Tuning a nanobody against a NUDIX domain protein

The target is a NUDIX domain-containing protein from Hyphomicrobiales, or possibly one domain of it. The site is a patch of strands and neighbouring loops that mixes hydrophobic and polar side chains.

Target sequence: MTTFGNKAQTNIPILAAGGVVLRGRKKPLVAVVQLRQQKTWVLPKGKLHKKETAVAAAKREAIEETGRDVVVYEYLGQISYVSGSSPKIAKFWRMEAHGKPRKLMSDVQSVKWLPLNKAVAKLSRPRERKFLQRVGPKALAAAERDSTRTSRLGRFFSRIASRVSLLRFWRYLLLI

Starting nanobody: EVQLVESGGGLVQAGGSLRLSCVASGIIPRYNDMAWYRQPPGNERDWVATIGETDTLYADSVKGRFTVSRDNAKNTLYLQMNSLEPEDTATYYCWDVDLRIWGQGTLVTVSS

Here is the predicted structure of the unmutated complex.
């Protein structure tokens, strides 16, 4: 038989990486993406490129599949199971999406942003539903803590930026 | 650079037990998956078991007989092999799934 799918390749675990991608400050919404071919709803994830770390792949896939830039936070866990004679592993990080959506450039047909319980219900794959149910509350709690810190820092920096903007505005007027 | 070194291989009679160890030379993050593979004489490398932070998976041929475990404080992966059969004869390799590095291997021979 030909060496297509060499045994060494088929025996190595298939490693994928992705994100529990949150958007919004007070009641974060969770990204779920619809795959174009099978129309299934899944968490954003994909296989690692050659020499790519799992966390780098997770970030890249989240950006590609949600169409938004993301900041990566802590590792949340993984989904693992046996398929045929090979283990399959998908690792997930908590992420926060920012900015305006861009055109989807991958095999994703659609993105939805849902409250945690609705995101769990929307996922087509039982293993992903169980995973998100298990880690989602922790991810939301962590995001709320970060949002509280950011809001305090943001108000502090906004007051500083307003003073600097006023100084630049007055300097501009003096030059006229 | 992390290096993996297996030990504990040897000759054992069918029905016997053996415990393999795989020591890492550096810190392995807790969320890295570690795996055991084996290569029977004249054959390809086959998956045996994988251990992650919370999950373990076993090949059907070893379920109930082999137990994988890890001690993160010692950077050590273990494979407890019980009820050994001649078909378990192989060189056993440690593999870090995330770093994609192999150990050197340790030979296990199960005599009939």
């Amino acid at each position: 038989m030909t060496t297509f799918g060499n045994k060494a390749q088929t025996n190595i675990p298939i490693l994928a990486a992705g994100g529990v991608v949150l958007r919004g400050r007070k009641k974060p919404l969770v990204a779920v993406v619809q795959l174009r071919q099978q129309k299934t709803w899944v968490l954003p994830k994909g296989k690692l490129h050659k020499k790519e770390t799992a966390v780098a792949a997770a970030k890249r896939e989240a950006i590609e599949e949600t169409g938004r830039d993301v900041v990566v936070y802590e590792y949340l866990g993984q989904i693992s199971y046996v398929s045929g004679s090979s283990p399959k592993i998908a690792k997930f990080w908590r992420m926060e999406a920012h900015g305006k959506p861009r055109k989807l450039m991958s095999d994703v047909q659609s993105v939805k942003w849902l409250p945690l319980n609705k995101a769990v219900a929307k996922l087509s794959r039982p293993r992903e539903r169980k995973f998100l149910q298990r880690v989602g509350p922790k991810a939301l709690a962590a995001a709320e803590r970060d949002s509280t810190r950011t809001s305090r820092l943001g108000r502090f920096f906004s007051r500083i930026a307003s003073r600097v903007s006023l100084l630049r505005f007055w300097r501009y007027l003096l030059l006229i | 650079e992390v290096q993996l070194v297996e030990s504990g291989g040897g000759l054992v009679q069918a029905g016997g037990s053996l415990r393999l160890s795989c020591v890492a030379s550096g810190i392995i993050p807790r969320y890295n998956d570690m795996a055991w593979y084996r290569q029977p004489p004249g054959n390809e490398r086959d998956w045996v078991a994988t251990i992650g932070e919370t999950d373990t998976l076993y090949a059907d041929s070893v379920k109930g007989r082999f137990t994988v475990s890890r001690d993160n404080a010692k950077n050590t992966l273990y494979l407890q092999m019980n009820s050994l059969e001649p078909e378990d004869t192989a060189t056993y390799y440690c593999w870090d799934v995330d770093l994609r590095i192999w150990g050197q291997g340790t030979l296990v021979t199960v005599s009939s």

All structures and changes in binding here are computed, not measured. Numbering runs sequentially along each chain, without an antibody scheme.

The starting nanobody meets the target with its framework and all three binding loops, CDR1, CDR2 and CDR3. Each variant makes one replacement in the current lead, the best nanobody so far, and is compared with it.

Q: Is the Y31H variant worse at binding than the starting nanobody?

A: No, it is predicted to be better, and it becomes the current lead. In CDR1, Tyr31 rests against the target's Tyr75 and makes a backbone hydrogen bond to its Lys91. The smaller histidine ring keeps both interactions, so the contacts do not explain the gain.

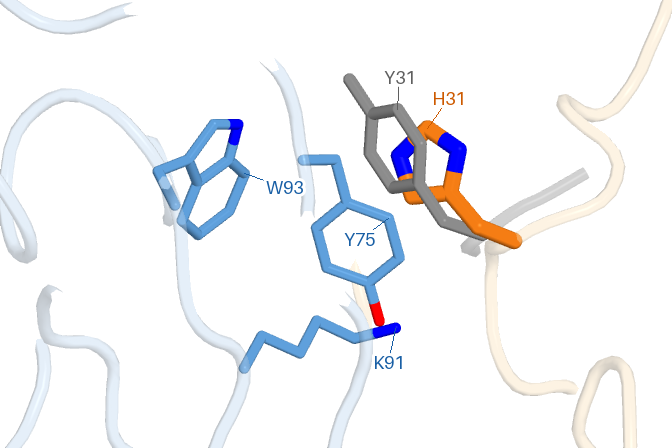
Y31H near target Tyr75, Lys91 and Trp93, with the old side chain gray, the new one orange and target residues blue. Each close-up shows one of several predicted models, with close polar atoms joined by dashes; the text goes by what most predictions agree on, which may be fewer bonds.

Q: Is the V97F variant a weaker or stronger partner for the target?

A: Far weaker, the prediction says. In the current lead, Val97 of CDR3 sits against the target's Pro13. Phenylalanine is also hydrophobic, but leaves the nanobody without a reliable placement, perhaps because its ring needs too much room.

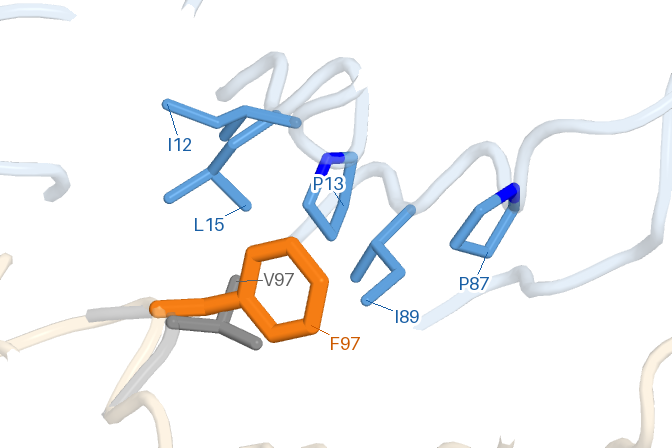
V97F laid onto the earlier pose, with target Ile12, Pro13, Leu15, Pro87 and Ile89.

Q: Does the D55R variant lose affinity for the target?

A: Yes, predicted affinity falls sharply. Asp55 in CDR2 hydrogen-bonds to the target's Gln78 and Ser80, while the arginine variant has no dependable pose. A long, positive hydrogen-bond donor is probably a poor substitute for a short, negative acceptor.

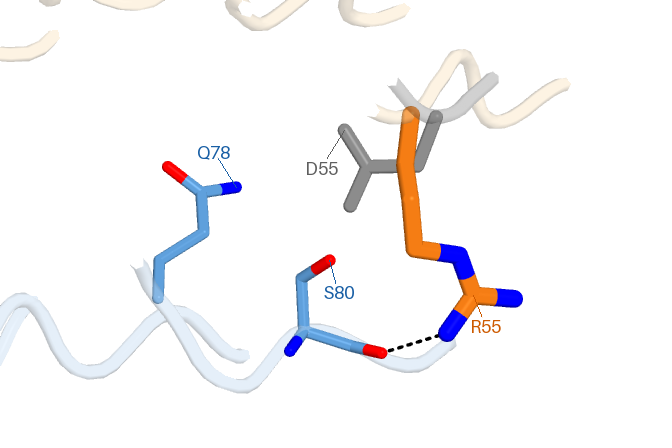
D55R with target Gln78 and Ser80.

Q: Is the D55G variant worse at binding than the current lead?

A: Yes, it is computed to be much worse. Glycine removes the side chain that reaches the target's Gln78 and Ser80, and the complex becomes uncertain. This suggests that arginine's bulk is not the whole problem.

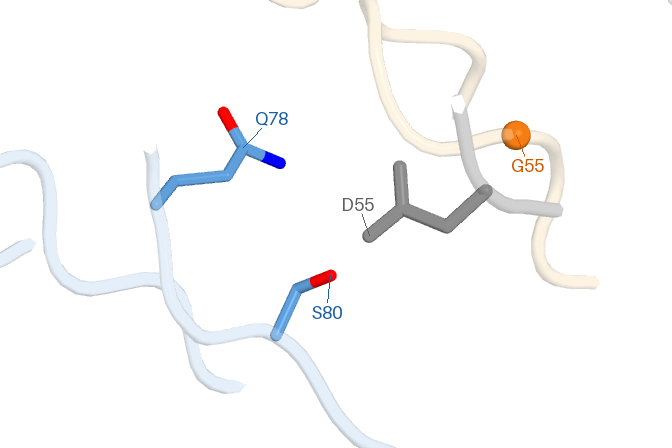
D55G with target Gln78 and Ser80.

Q: Does D55T make a weaker or stronger partner?

A: A much weaker one, by prediction. Threonine keeps the hydrogen bond to the target's Ser80 but drops the one to Gln78. A hydroxyl apparently cannot bridge them as aspartate's forked carboxylate does.

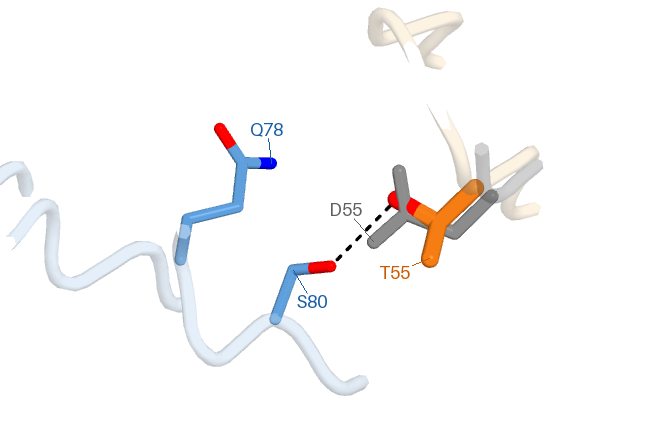
D55T with target Gln78 and Ser80.

Q: Does the D33E variant lose affinity?

A: Yes, a large loss is predicted. Asp33 in CDR1 hydrogen-bonds to the target's Gln78, touches its Ile89 and forms a salt bridge with its Lys91. Glutamate keeps the charge yet yields no trustworthy pose, which points to its extra length as the trouble.

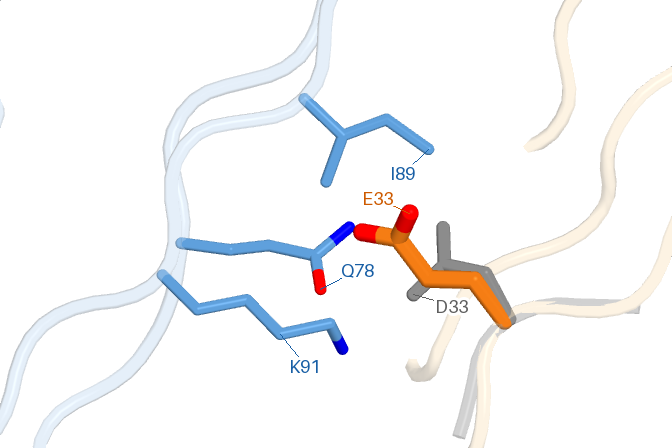
D33E laid onto the earlier pose, with target Gln78, Ile89 and Lys91.

Q: Is the Y58F variant worse at binding than the current lead?

A: No, they are predicted to be comparable, and the lead stays unchanged. Tyr58 in CDR2 only grazes the target's Val82, as does phenylalanine. The tyrosine hydroxyl seems to contribute little.

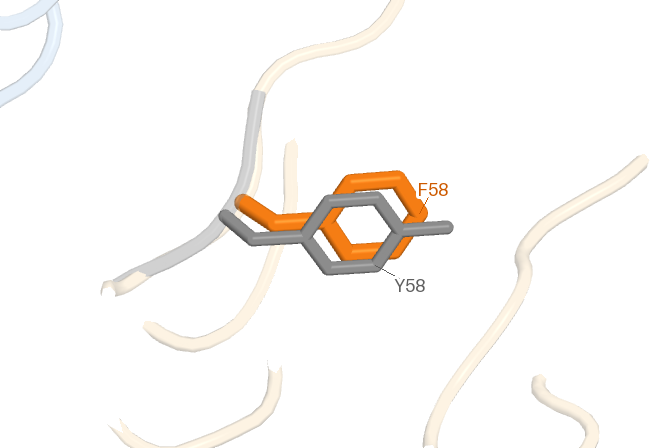
Y58F, with no target residue close enough to draw.

Q: Is the D98Y variant a weaker or stronger partner?

A: Far weaker, as modelled. Asp98 in CDR3 lies against the target's Lys91 and forms a salt bridge with it. With tyrosine, no clear binding arrangement emerges, plausibly because a neutral ring cannot replace that charge pairing.

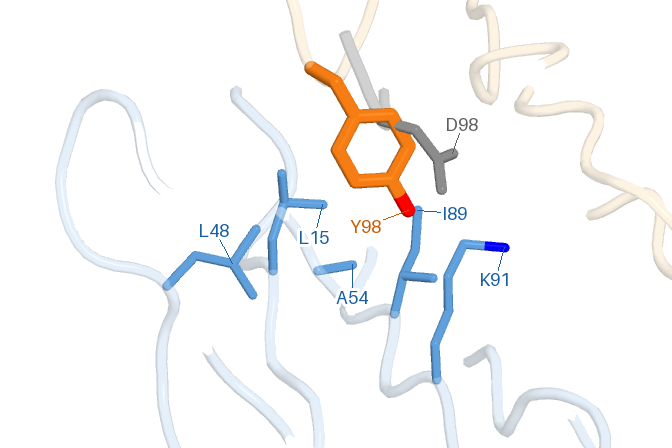
D98Y with target Leu15, Leu48, Ala54, Ile89 and Lys91.

Q: Does the L57D variant lose affinity?

A: Yes, computed affinity drops steeply. Leu57 in CDR2 lies across Ser80, Tyr81 and Val82 on a target strand. Aspartate leaves the pose in doubt, probably because it offers less hydrophobic surface and its charge is costly to bury.

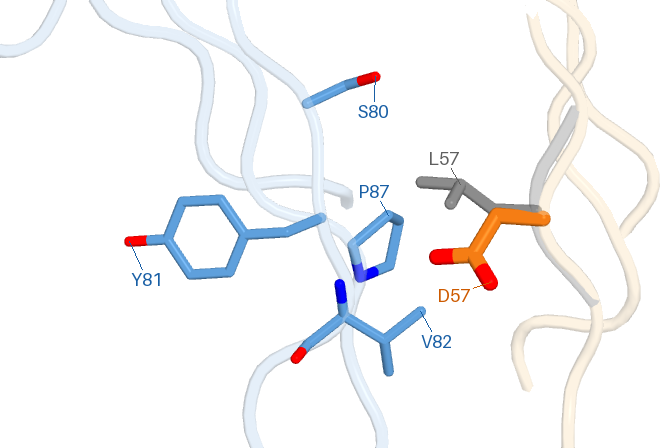
L57D laid onto the earlier pose, with target Ser80, Tyr81, Val82 and Pro87.

Q: Is the L57E variant worse at binding than the current lead?

A: Yes, far worse in the prediction. Glutamate is longer than aspartate, but it too gives no reliable complex. The target's stretch from Ser80 to Val82 seems to prefer leucine's greasy surface to an acid of either length.

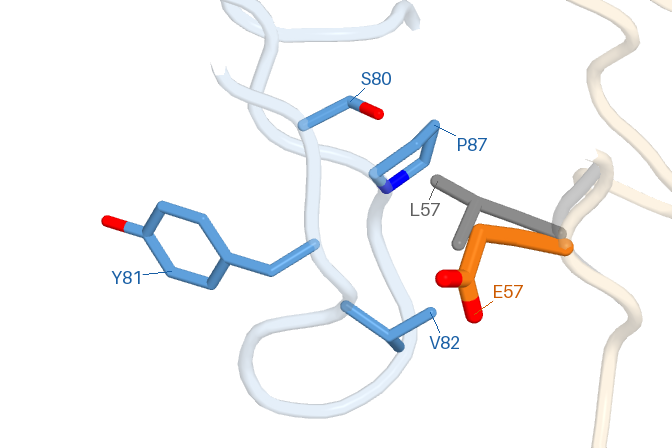
L57E laid onto the earlier pose, with target Ser80, Tyr81, Val82 and Pro87.

Q: Is the D33N variant a weaker or stronger partner?

A: Stronger, according to the prediction, so D33N joins Y31H in the current lead. Asparagine keeps aspartate's hydrogen bond to the target's Gln78 and its contact with Ile89, while giving up the salt bridge to Lys91. Set beside D33E, this suggests that size matters more than charge here. A neutral amide may also be easier to bury beside isoleucine.

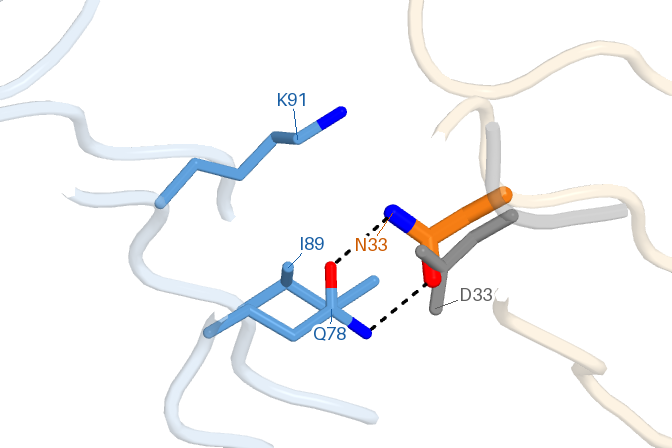
D33N with target Gln78, Ile89 and Lys91.

Q: Does the D98E variant lose affinity?

A: No, it gains predicted affinity, and the replacement is carried forward. Glutamate preserves the salt bridge to the target's Lys91 and also rests against that side chain, which Asp98 no longer does after D33N. The nanobody's Val97 picks up contact with the target's Leu15 as well. The longer reach may let CDR3 settle more snugly.

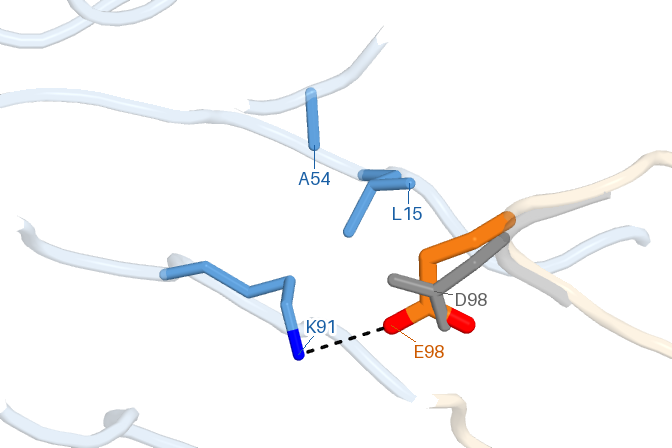
D98E with target Leu15, Ala54 and Lys91.

Q: Is the E98K variant worse at binding than the current lead?

A: Yes, it is expected to be much worse. Lysine reverses the charge that pairs with the target's Lys91, and the nanobody can no longer be placed with confidence. Repulsion between the lysines is a likely contributor.

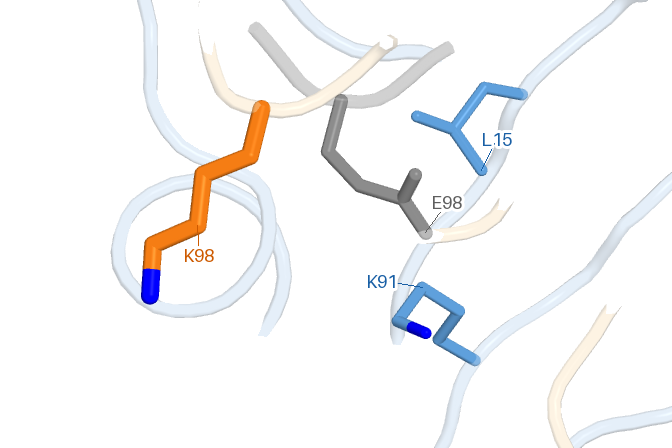
E98K laid onto the earlier pose, with target Leu15 and Lys91.

Q: Does Y58R make a weaker or stronger partner?

A: A far weaker one, as computed. Tyrosine just brushes the target's Val82, and arginine finds no consistent contact. So small a change does not explain the loss, though the tolerance for phenylalanine hints that an aromatic ring supports CDR2.

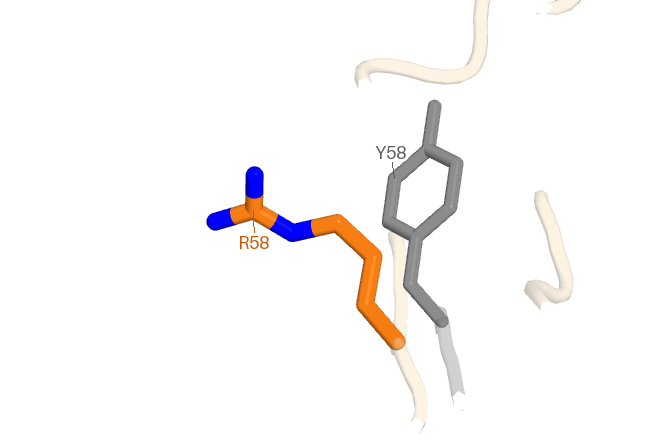
Y58R, with no target residue close enough to draw.

Q: Does the D55H variant lose affinity?

A: Yes, the predicted loss is large. The hydrogen bonds to the target's Gln78 and Ser80 disappear, and histidine forms no lasting contact in their place. The nanobody shifts, and its Leu57 leaves the target's Pro87, suggesting that Asp55 helps hold the pose.

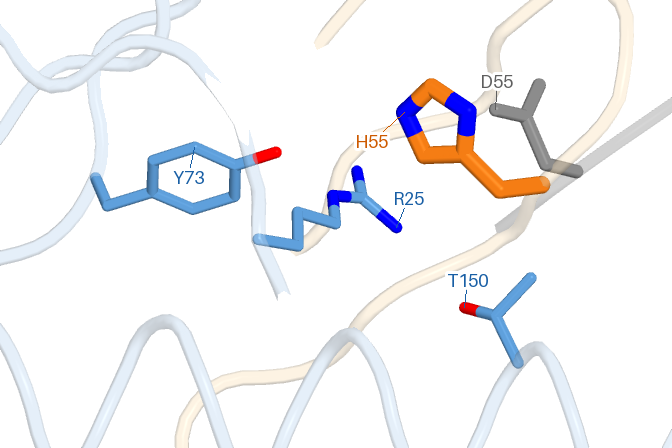
D55H with the old binder laid onto the new pose, showing target Arg25, Tyr73 and Thr150.

Q: Is the D55L variant worse at binding than the current lead?

A: Yes, modelled binding is far worse. Leucine branches like aspartate, but its side chain cannot hydrogen-bond to the target's Gln78 or Ser80 and only skims the latter. The nanobody's Leu57 also loses contact with target Ser80 and Pro87. Shape alone appears insufficient.

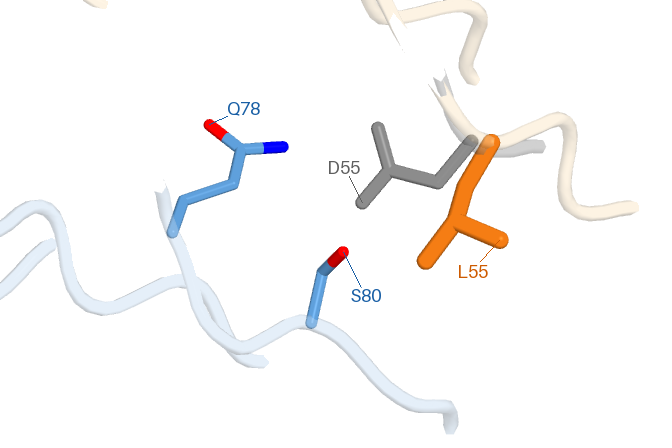
D55L with target Gln78 and Ser80.

Q: Is the E98S variant a weaker or stronger partner?

A: Much weaker, the prediction indicates. Short, neutral serine cannot reproduce glutamate's salt bridge to the target's Lys91, and the pose is uncertain. Since serine adds neither bulk nor positive charge, the missing acid is the likeliest cause shared with tyrosine and lysine.

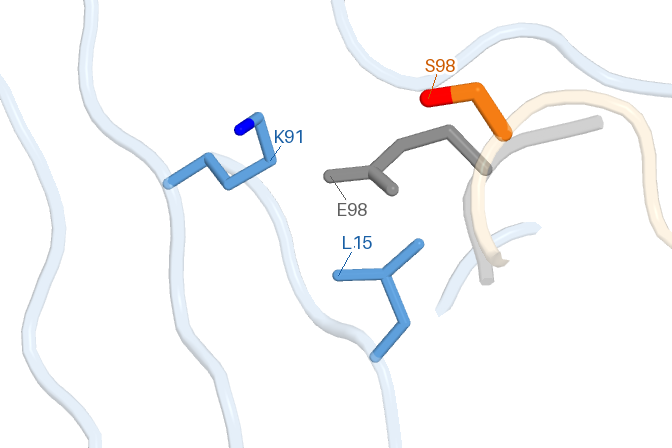
E98S laid onto the earlier pose, with target Leu15 and Lys91.

Q: Does the R100K variant lose affinity?

A: Yes, it is predicted to lose a great deal. Arg100 in CDR3 leans on the target's Leu48 and hydrogen-bonds to the backbone of its His49. Lysine holds no stable contact, the pose moves, and the nanobody's Leu57 parts from target Pro87. Arginine's flat, hydrogen-bonding guanidinium group probably supplies something that charge alone does not.

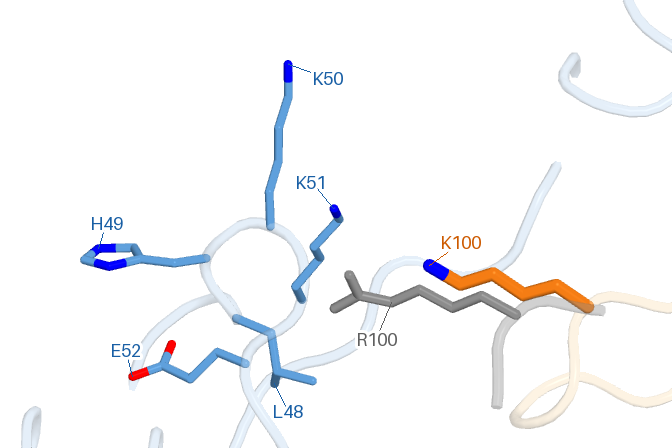
R100K with target Leu48, His49, Lys50, Lys51 and Glu52.

The best design overall carries Y31H, D33N and D98E. It is predicted to bind far better than the starting nanobody, and its interface is modelled with confidence.

Final nanobody: EVQLVESGGGLVQAGGSLRLSCVASGIIPRHNNMAWYRQPPGNERDWVATIGETDTLYADSVKGRFTVSRDNAKNTLYLQMNSLEPEDTATYYCWDVELRIWGQGTLVTVSS

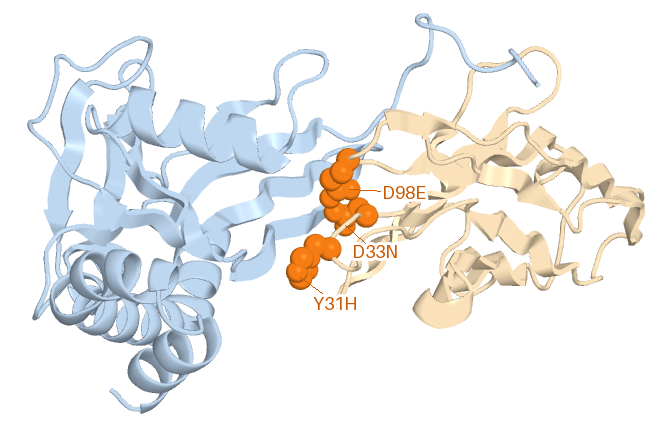
The final complex, with the target pale blue, the binder pale orange and the side chains from Y31H, D33N and D98E as orange spheres.

The predictions favor a binder with closely fitted polar groups facing the target's strands. That means an acid at position 98 for target Lys91, preferably glutamate, and aspartate at 55 to bridge target Gln78 and Ser80. At 33, they favor a short polar side chain beside target Gln78 and Ile89, with asparagine ahead of aspartate.

Around these, they favor leucine at 57 along target Ser80 to Val82, compact valine at 97 near target Leu15, and arginine at 100 against target Leu48 and His49. Histidine is preferred to tyrosine at 31, and either tyrosine or phenylalanine serves at 58. The framework also covers part of the target's N-terminal loop, though no variant tests its contribution.

By the same predictions, the things to avoid are removing the acid at 55 or 98, introducing one at 57, lengthening 33 to glutamate, enlarging 97 to phenylalanine, putting arginine at 58, and treating lysine as a stand-in for arginine at 100.